The binder covers a two-part surface on a CopC domain-containing protein from Caulobacterales: a helical stretch rich in leucine and alanine near the N-terminus, and a patch of strands, loops and a short helix where nonpolar side chains mix with polar groups. All structures and effects on binding described here are predicted by computer, and none has been measured at the bench.

Target sequence: MSKILFRAGVGALLAAALVTQASAHAHLVASEPANNAMGAAPKTIALHFSETLMPKFSKIEVSMNGAAVPVKAEIAKDTMTAVPASPFAPGTYQVKWHAVTADSHSVDGTVSFMVH

Starting design, a helical minibinder of 86 residues: NSLSENISPAARAQLDAAAAVIIKNYHEAGLSDEEDFPEFVRETFKNQASRIERQVEGVTEEEIDAFVEENMDRIVEMLREFLAAQ

Predicted structure:
């Protein structure tokens, strides 16, 4: 392939890949537990996003009182899940999430919940 | 005789703008490790293959995927050249 055609072709393909819709931003659509929910220990944390995620670059982390809570995370399609290594003890938890969407945009946020 | 220097002004502007966007998105994703950049570029193309097919005449998603896989090192090197020229 000609170097001129290669560079022009890459530019066109990349431009098409990165088209941003004016009003479209990736965002958290729903969480289980809901933000600021109070209740029994959930078996799983689930976050649902408005866009498909890049699993390799996205992450979910859970903490209680500033200390990391071990979880097994699975990120696929538009969903992040976190399963705790041990049942959640009573306390207040913070879920910090970082979503990189399929169009390469990223967004961060938190969800908080309390376990009685 | 740089073939890259003979690209039309319009095609060069499109390439520069697209390169700037993916590099900006890479940094906004909190990524700075040079080892992550090739994979970030690869995933962007592969995840957007359907959109590219709809917007670029004469290419199929399968051809886009094959082109990216076959040329990933060249594409990344070209994008790194834009970073160094900034």
């Amino acid at each position: 392939m000609s170097k001129i055609l290669f560079r022009a072709g890459v530019g066109a393909l990349l431009a098409a890949a990165l088209v941003t819709q004016a009003s479209a931003h990736a965002h958290l659509v729903a969480s289980e537990p809901a933000n600021n929910a109070m209740g029994a220990a959930p078996k799983t944390i689930a976050l649902h996003f408005s866009e498909t995620l890049m699993p390799k670059f996205s992450k979910i982390e859970v903490s209680m009182n500033g200390a990391a809570v071990p979880v097994k995370a699975e990120i696929a399609k538009d969903t992040m899940t976190a399963v705790p290594a041990s049942p959640f003890a009573p306390g207040t938890y913070q879920v910090k999430w970082h979503a990189v969407t399929a169009d390469s945009h990223s967004v961060d946020g938190t969800v908080s919940f309390m376990v009685h | 005789n740089s073939l890259s220097e003979n690209i039309s002004p319009a095609a060069r502007a499109q390439l520069d703008a697209a390169a700037a966007v993916i590099i900006k998105n890479y940094h906004e994703a909190g990524l700075s490790d040079e080892e992550d950049f090739p994979e970030f570029v690869r995933e962007t193309f592969k995840n957007q293959a359907s959109r590219i097919e709809r917007q670029v005449e004469g290419v199929t998603e399968e051809e886009i995927d094959a082109f990216v896989e076959e040329n990933m090192d060249r594409i990344v090197e070209m994008l790194r050249e834009f970073l160094a020229a900034q």

Target residues are always labelled as such, and all others belong to the binder. Each trial mutates the incumbent, the best design so far, and is compared with it.

Trial 1 combines A18->G in helix 2 with Q48->M in helix 3, and predicted binding is improved. A18 rests against target L14 and A15, whereas glycine only grazes that helix. Methionine gives up the glutamine's hydrogen bond to the backbone of target A17, but still packs against target A17 and D103 and also reaches target A102. A flexible nonpolar chain may suit this junction between the two surfaces, although neither mutation is tested alone. Both are carried forward.

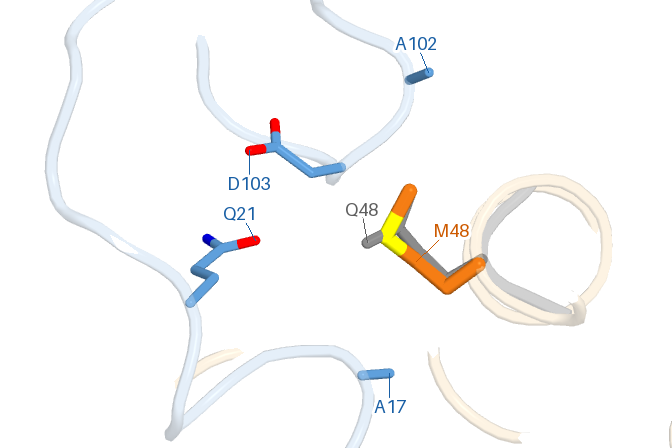
Q48->M beside target A17, Q21, A102 and D103, with the old side chain gray, the new one orange and target residues blue. Throughout, dashed lines are the polar contacts of just the one model drawn; the text counts only contacts that most of the models share.

Trial 2, S4->Y with M48->N, comes out far behind in the prediction. Position 4, in helix 1, has no stable contact in either form. N48 stays against target A17 and hydrogen-bonds to the backbone of target A102, but no longer touches target D103. A short amide may fill the junction less well than methionine, though the tyrosine could also be responsible.

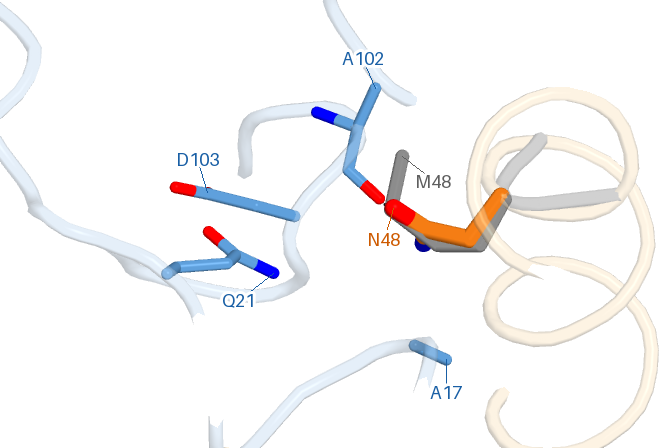
M48->N with target A17, Q21, A102 and D103.

Trial 3 makes V21->A in helix 2 and is superior by the score. Valine and alanine both lie against target L18, and elsewhere Q14 loses contact with target G11. The contacts do not explain the gain, but a methyl group appears to be enough here. This design becomes the incumbent.

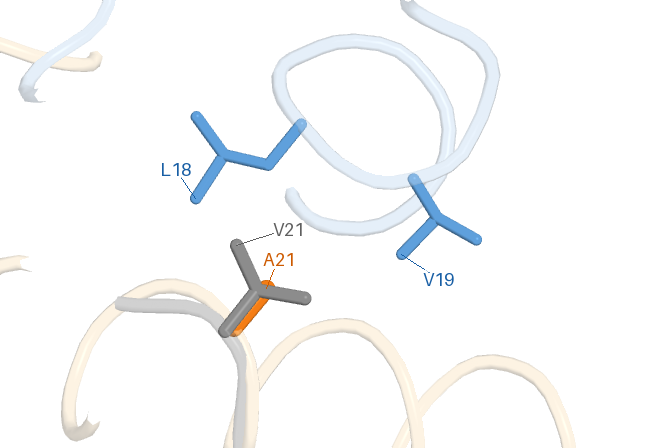
V21->A next to target L18 and V19.

In trial 4, L79->R in helix 4 is expected to help. The leucine only brushes target L14, and the arginine has no lasting contact. Elsewhere, V56 and V59 meet target V10 and F6 respectively, while I52 leaves target A17 and F67 leaves target V10. The benefit is probably indirect, perhaps through how the target's N-terminal stretch settles. R79 is retained.

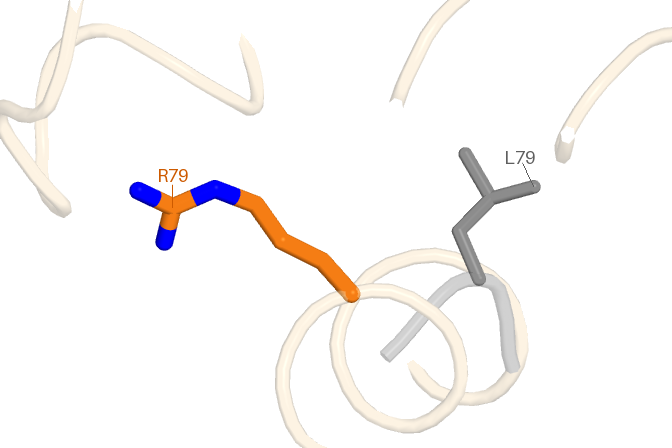
L79->R, with the old binder laid onto the new pose and no target residue near enough to draw.

Trial 5 introduces E28->S in helix 2, leaving predicted binding essentially unchanged. Either side chain makes only glancing contact with target S106, which suggests that the negative charge contributes little. The incumbent stays.

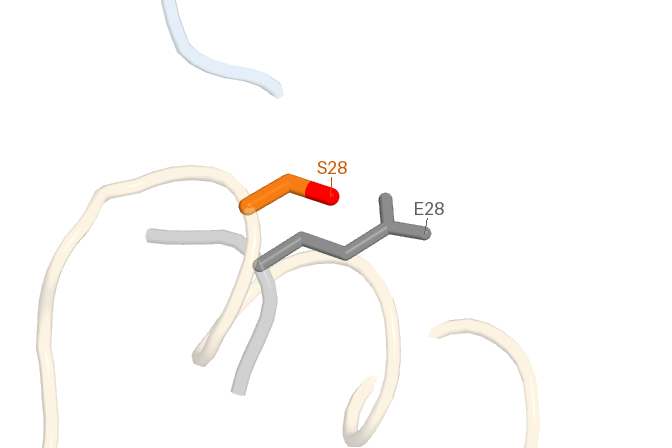
E28->S, with no target residue near enough to draw.

Trial 6 pairs E43->S with E57->P and is about level by the score. In helix 3, serine touches target M54 just as glutamate does, so this contact seems not to need a long, charged chain. Loop position 57 has no steady partner before or after. Neither mutation is kept.

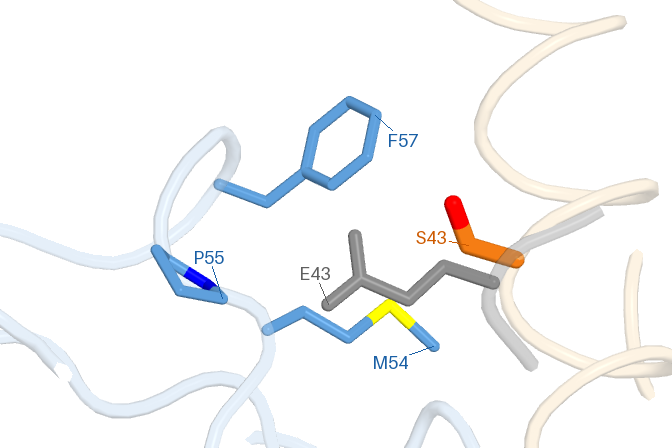
E43->S near target M54, P55 and F57.

With N47->Q in helix 3, trial 7 sharply reduces predicted binding. The asparagine sits against target A102 and hydrogen-bonds to its backbone. Glutamine carries the same amide one methylene farther out and bonds to the backbone of target L53 instead. The hydrogen bonds from N25 to target S104 and from A29 to target H98 disappear, as does the salt bridge from D36 to target K56. The shorter reach of asparagine probably holds this whole polar network in register, and N47 remains.

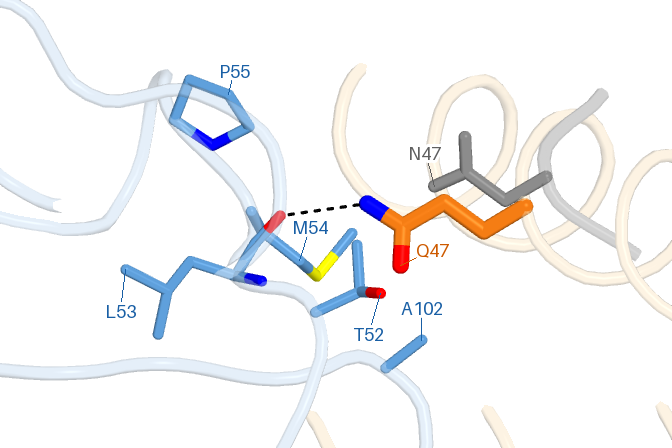
N47->Q among target T52, L53, M54, P55 and A102.

Trial 8, carrying N1->D and A29->V, is markedly inferior by the score. Position 1 makes no stable contact either way. V29, in helix 2, preserves alanine's backbone hydrogen bond to target H98 and adds packing against target V100, H105 and S106. However, F40 loses target V100, T44 loses target S104, and the D36 salt bridge breaks. The branched side chain may prop helix 3 away from the target, trading useful contacts for poorer ones. Both mutations are dropped.

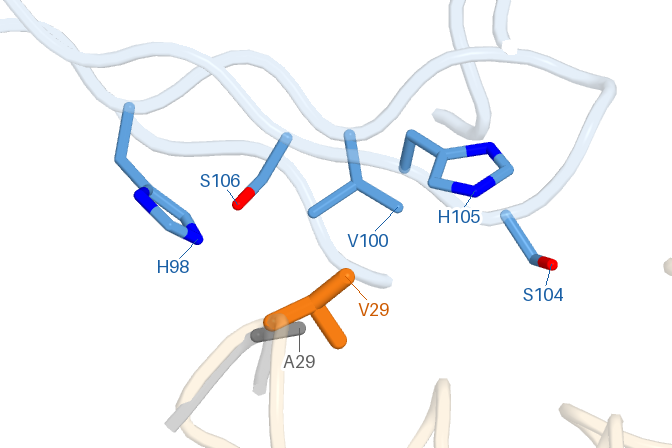
A29->V with target H98, V100, S104, H105 and S106.

In trial 9, I22->V makes little difference to the prediction. Both residues pack from helix 2 against target L18, so the extra carbon of isoleucine appears dispensable. The incumbent keeps I22.

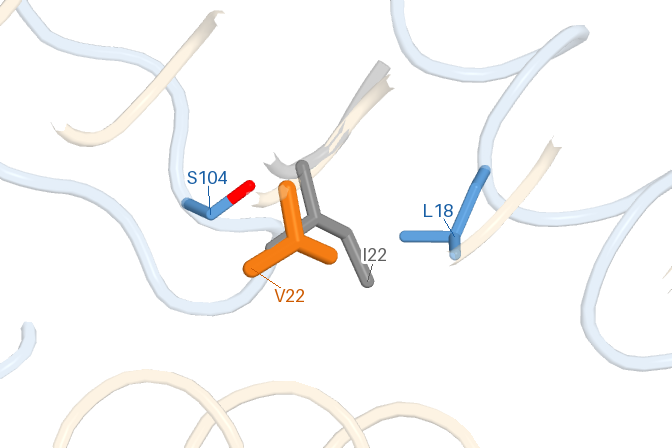
I22->V beside target L18 and S104.

Trial 10 applies A11->V and A29->T, both in helix 2, and comes out behind in the prediction. V11 turns a light touch on target A12 into firmer packing. T29 lacks the backbone hydrogen bond to target H98 and only skims target H98, V100 and S106, and the D36 salt bridge is lost again. As in trial 8, branching at position 29 is a plausible cause, though neither trial isolates it. The pair is discarded.

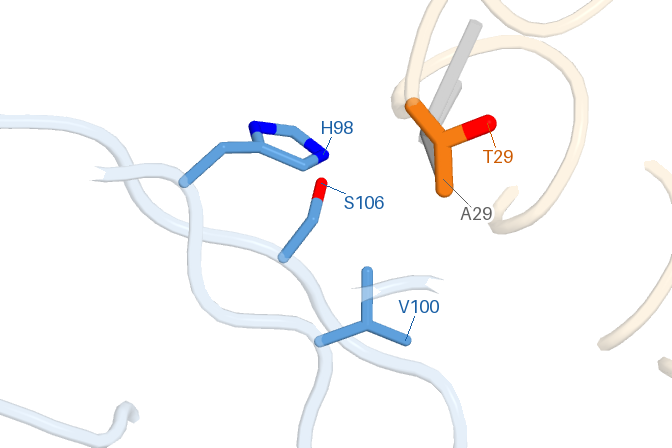
A29->T near target H98, V100 and S106.

Trial 11 places E63->F in helix 4, with no clear change in predicted binding. Glutamate lies against target R7 and phenylalanine against target A8. Tolerance of such different chemistry suggests a peripheral position, and the mutation is not adopted.

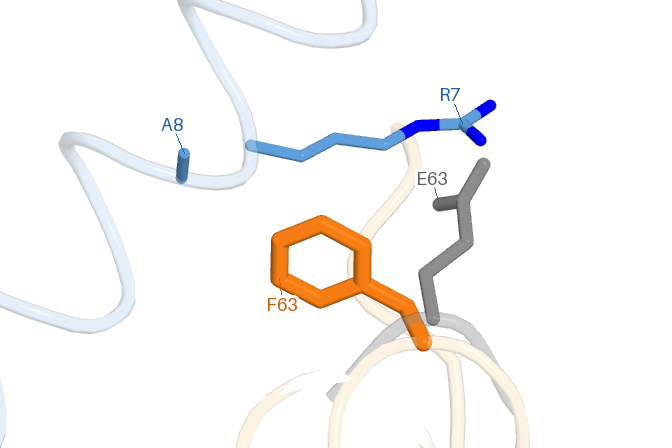
E63->F with target R7 and A8.

In trial 12, N25->Y and V59->E together are expected to hurt considerably. The tyrosine in helix 2 still packs against target S104 and H105 but lacks asparagine's hydrogen bond to target S104, which bonds to T44 instead. In the loop, charged E59 abandons valine's nonpolar contact with target F6. Either loss could account for the result, and the incumbent stands.

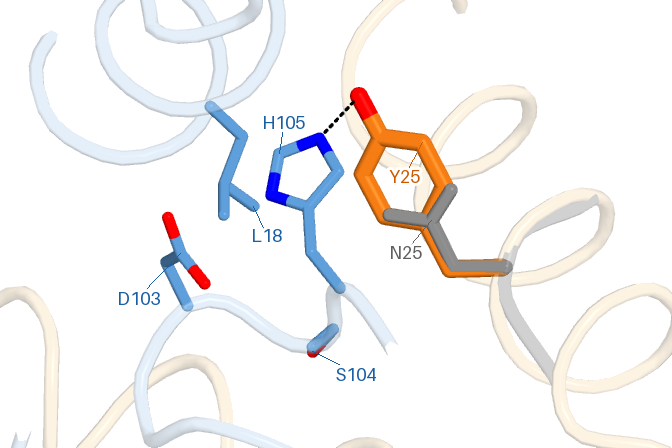
N25->Y beside target L18, D103, S104 and H105.

Trial 13 joins N6->M to T44->F and roughly ties with the incumbent by the score. In helix 1, methionine packs against target I4 and R7, where asparagine only grazes target I4. In helix 3, F44 keeps contact with target L18 and exchanges target S104 for target D103, while I22 and M48 both lose target L18. Gains and losses may cancel, and neither mutation is retained.

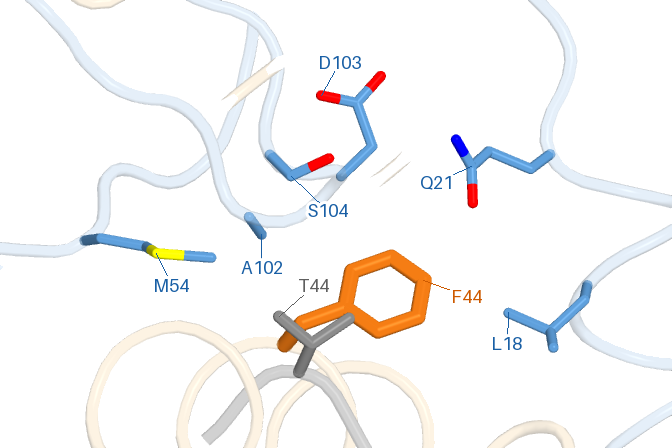
T44->F among target L18, Q21, M54, A102, D103 and S104.

Trial 14 makes T44->F alone, and predicted binding is again about unchanged. The ring meets target L18 and D103, while I22 loses the former and M48 loses both. It seems to take over its neighbours' packing rather than add to it. T44 stays.

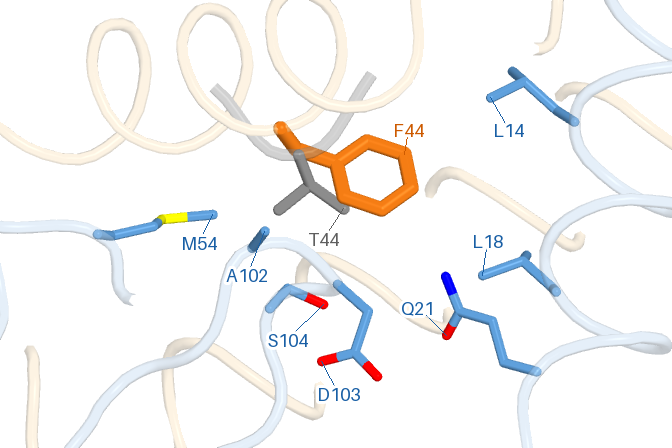
T44->F with target L14, L18, Q21, M54, A102, D103 and S104.

Trial 15, N6->G with E63->D, comes out ahead in the prediction. N6 brushes target I4 and E63 lies against target R7, but neither replacement has a stable contact. The binder shifts its pose: T44 gains target D103, while L3, I22 and F45 lose contacts along the target's N-terminal stretch. The local contacts do not explain the gain, which may come from this repositioning. Both mutations enter the incumbent.

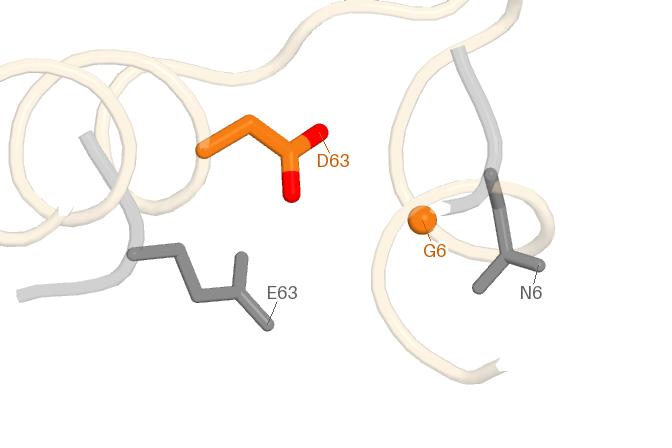
E63->D and N6->G, with the old binder laid onto the new pose and no target residue near enough to draw.

Trial 16 combines T44->S and F82->L, and predicted binding is greatly reduced. Threonine packs against target D103 and S104, whereas serine only skims target M54 and S104. The pose moves, separating D36 from target F57 and M48 from target D103. Since phenylalanine is tolerated, position 44 may need at least the bulk of threonine. Position 82 has no steady target contact in either form, but an effect through helix 4 cannot be excluded. The pair is rejected.

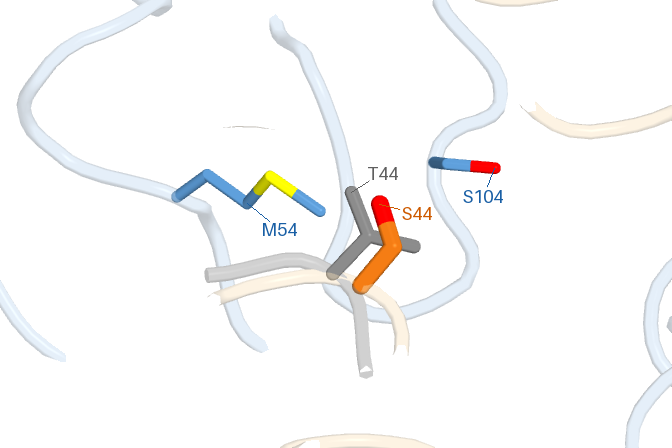
T44->S near target M54 and S104, with the old binder laid onto the new pose.

In trial 17, K24->R and E39->D are together about neutral in the prediction. Position 24, in helix 2, does not engage the target with either residue. In helix 3, aspartate maintains glutamate's salt bridge to target K56 despite a shifted pose, so charge may matter more than length there. The incumbent is unaltered.

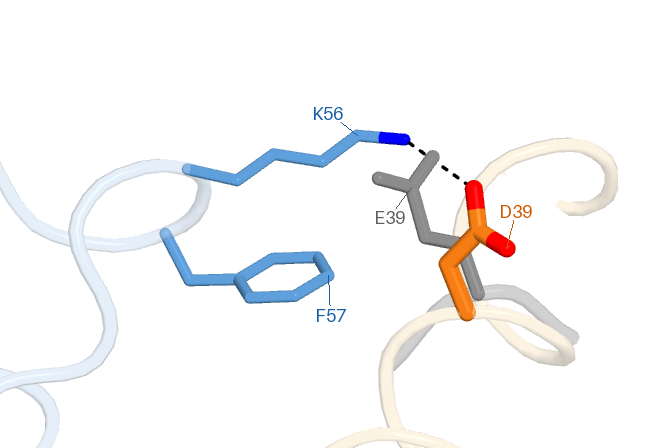
E39->D beside target K56 and F57, with the old binder laid onto the new pose.

Trial 18 makes I52->F in helix 3 and finishes about even by the score. Isoleucine grazes target L14, while phenylalanine settles against target A17. The pose shifts and T44 loses target D103, which may offset the new packing. I52 is kept.

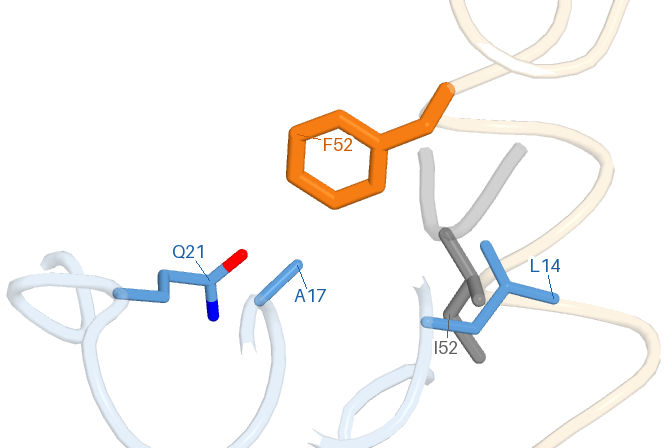
I52->F with target L14, A17 and Q21, the old binder laid onto the new pose.

The best design overall is that of trial 15. It carries N6->G, A18->G, V21->A, Q48->M, E63->D and L79->R, is far superior to the start by the score, and has a confidently predicted interface.

Final sequence: NSLSEGISPAARAQLDAGAAAIIKNYHEAGLSDEEDFPEFVRETFKNMASRIERQVEGVTEEDIDAFVEENMDRIVEMRREFLAAQ

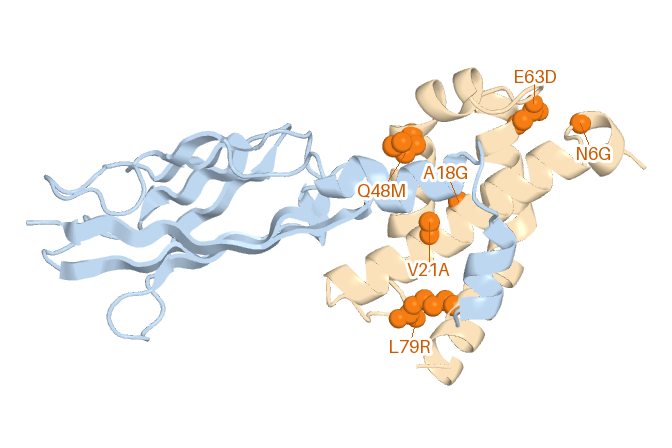
The whole final complex, with the target pale blue, the binder pale orange and side chains that differ from the start as orange spheres.

The predictions favor a binder that holds the target's strand and loop patch with helices 2 and 3. They favor short amides for its hydrogen bonds: N47 to the backbone of target A102, the clearest case, and probably N25 to target S104. Small A29 appears to suit the backbone bond to target H98. Nonpolar side chains supply the packing, with L31 against target F57, F40 across target M54, F57 and V100, and M48 between target L18 and D103. Acidic residues at positions 36 and 39 pair with target K56, and position 44 seems to need threonine or something larger. Facing the target's N-terminal helix, alanine is preferred to valine at position 21.

The predictions argue against lengthening N47 and, less certainly because these mutations come in pairs, against branching at position 29, tyrosine at 25, glutamate at 59, serine at 44 and asparagine at 48. Adding an aromatic ring at 44, 52 or 63 brings no predicted gain, so the favored design preserves the closely fitted polar network rather than adding bulk.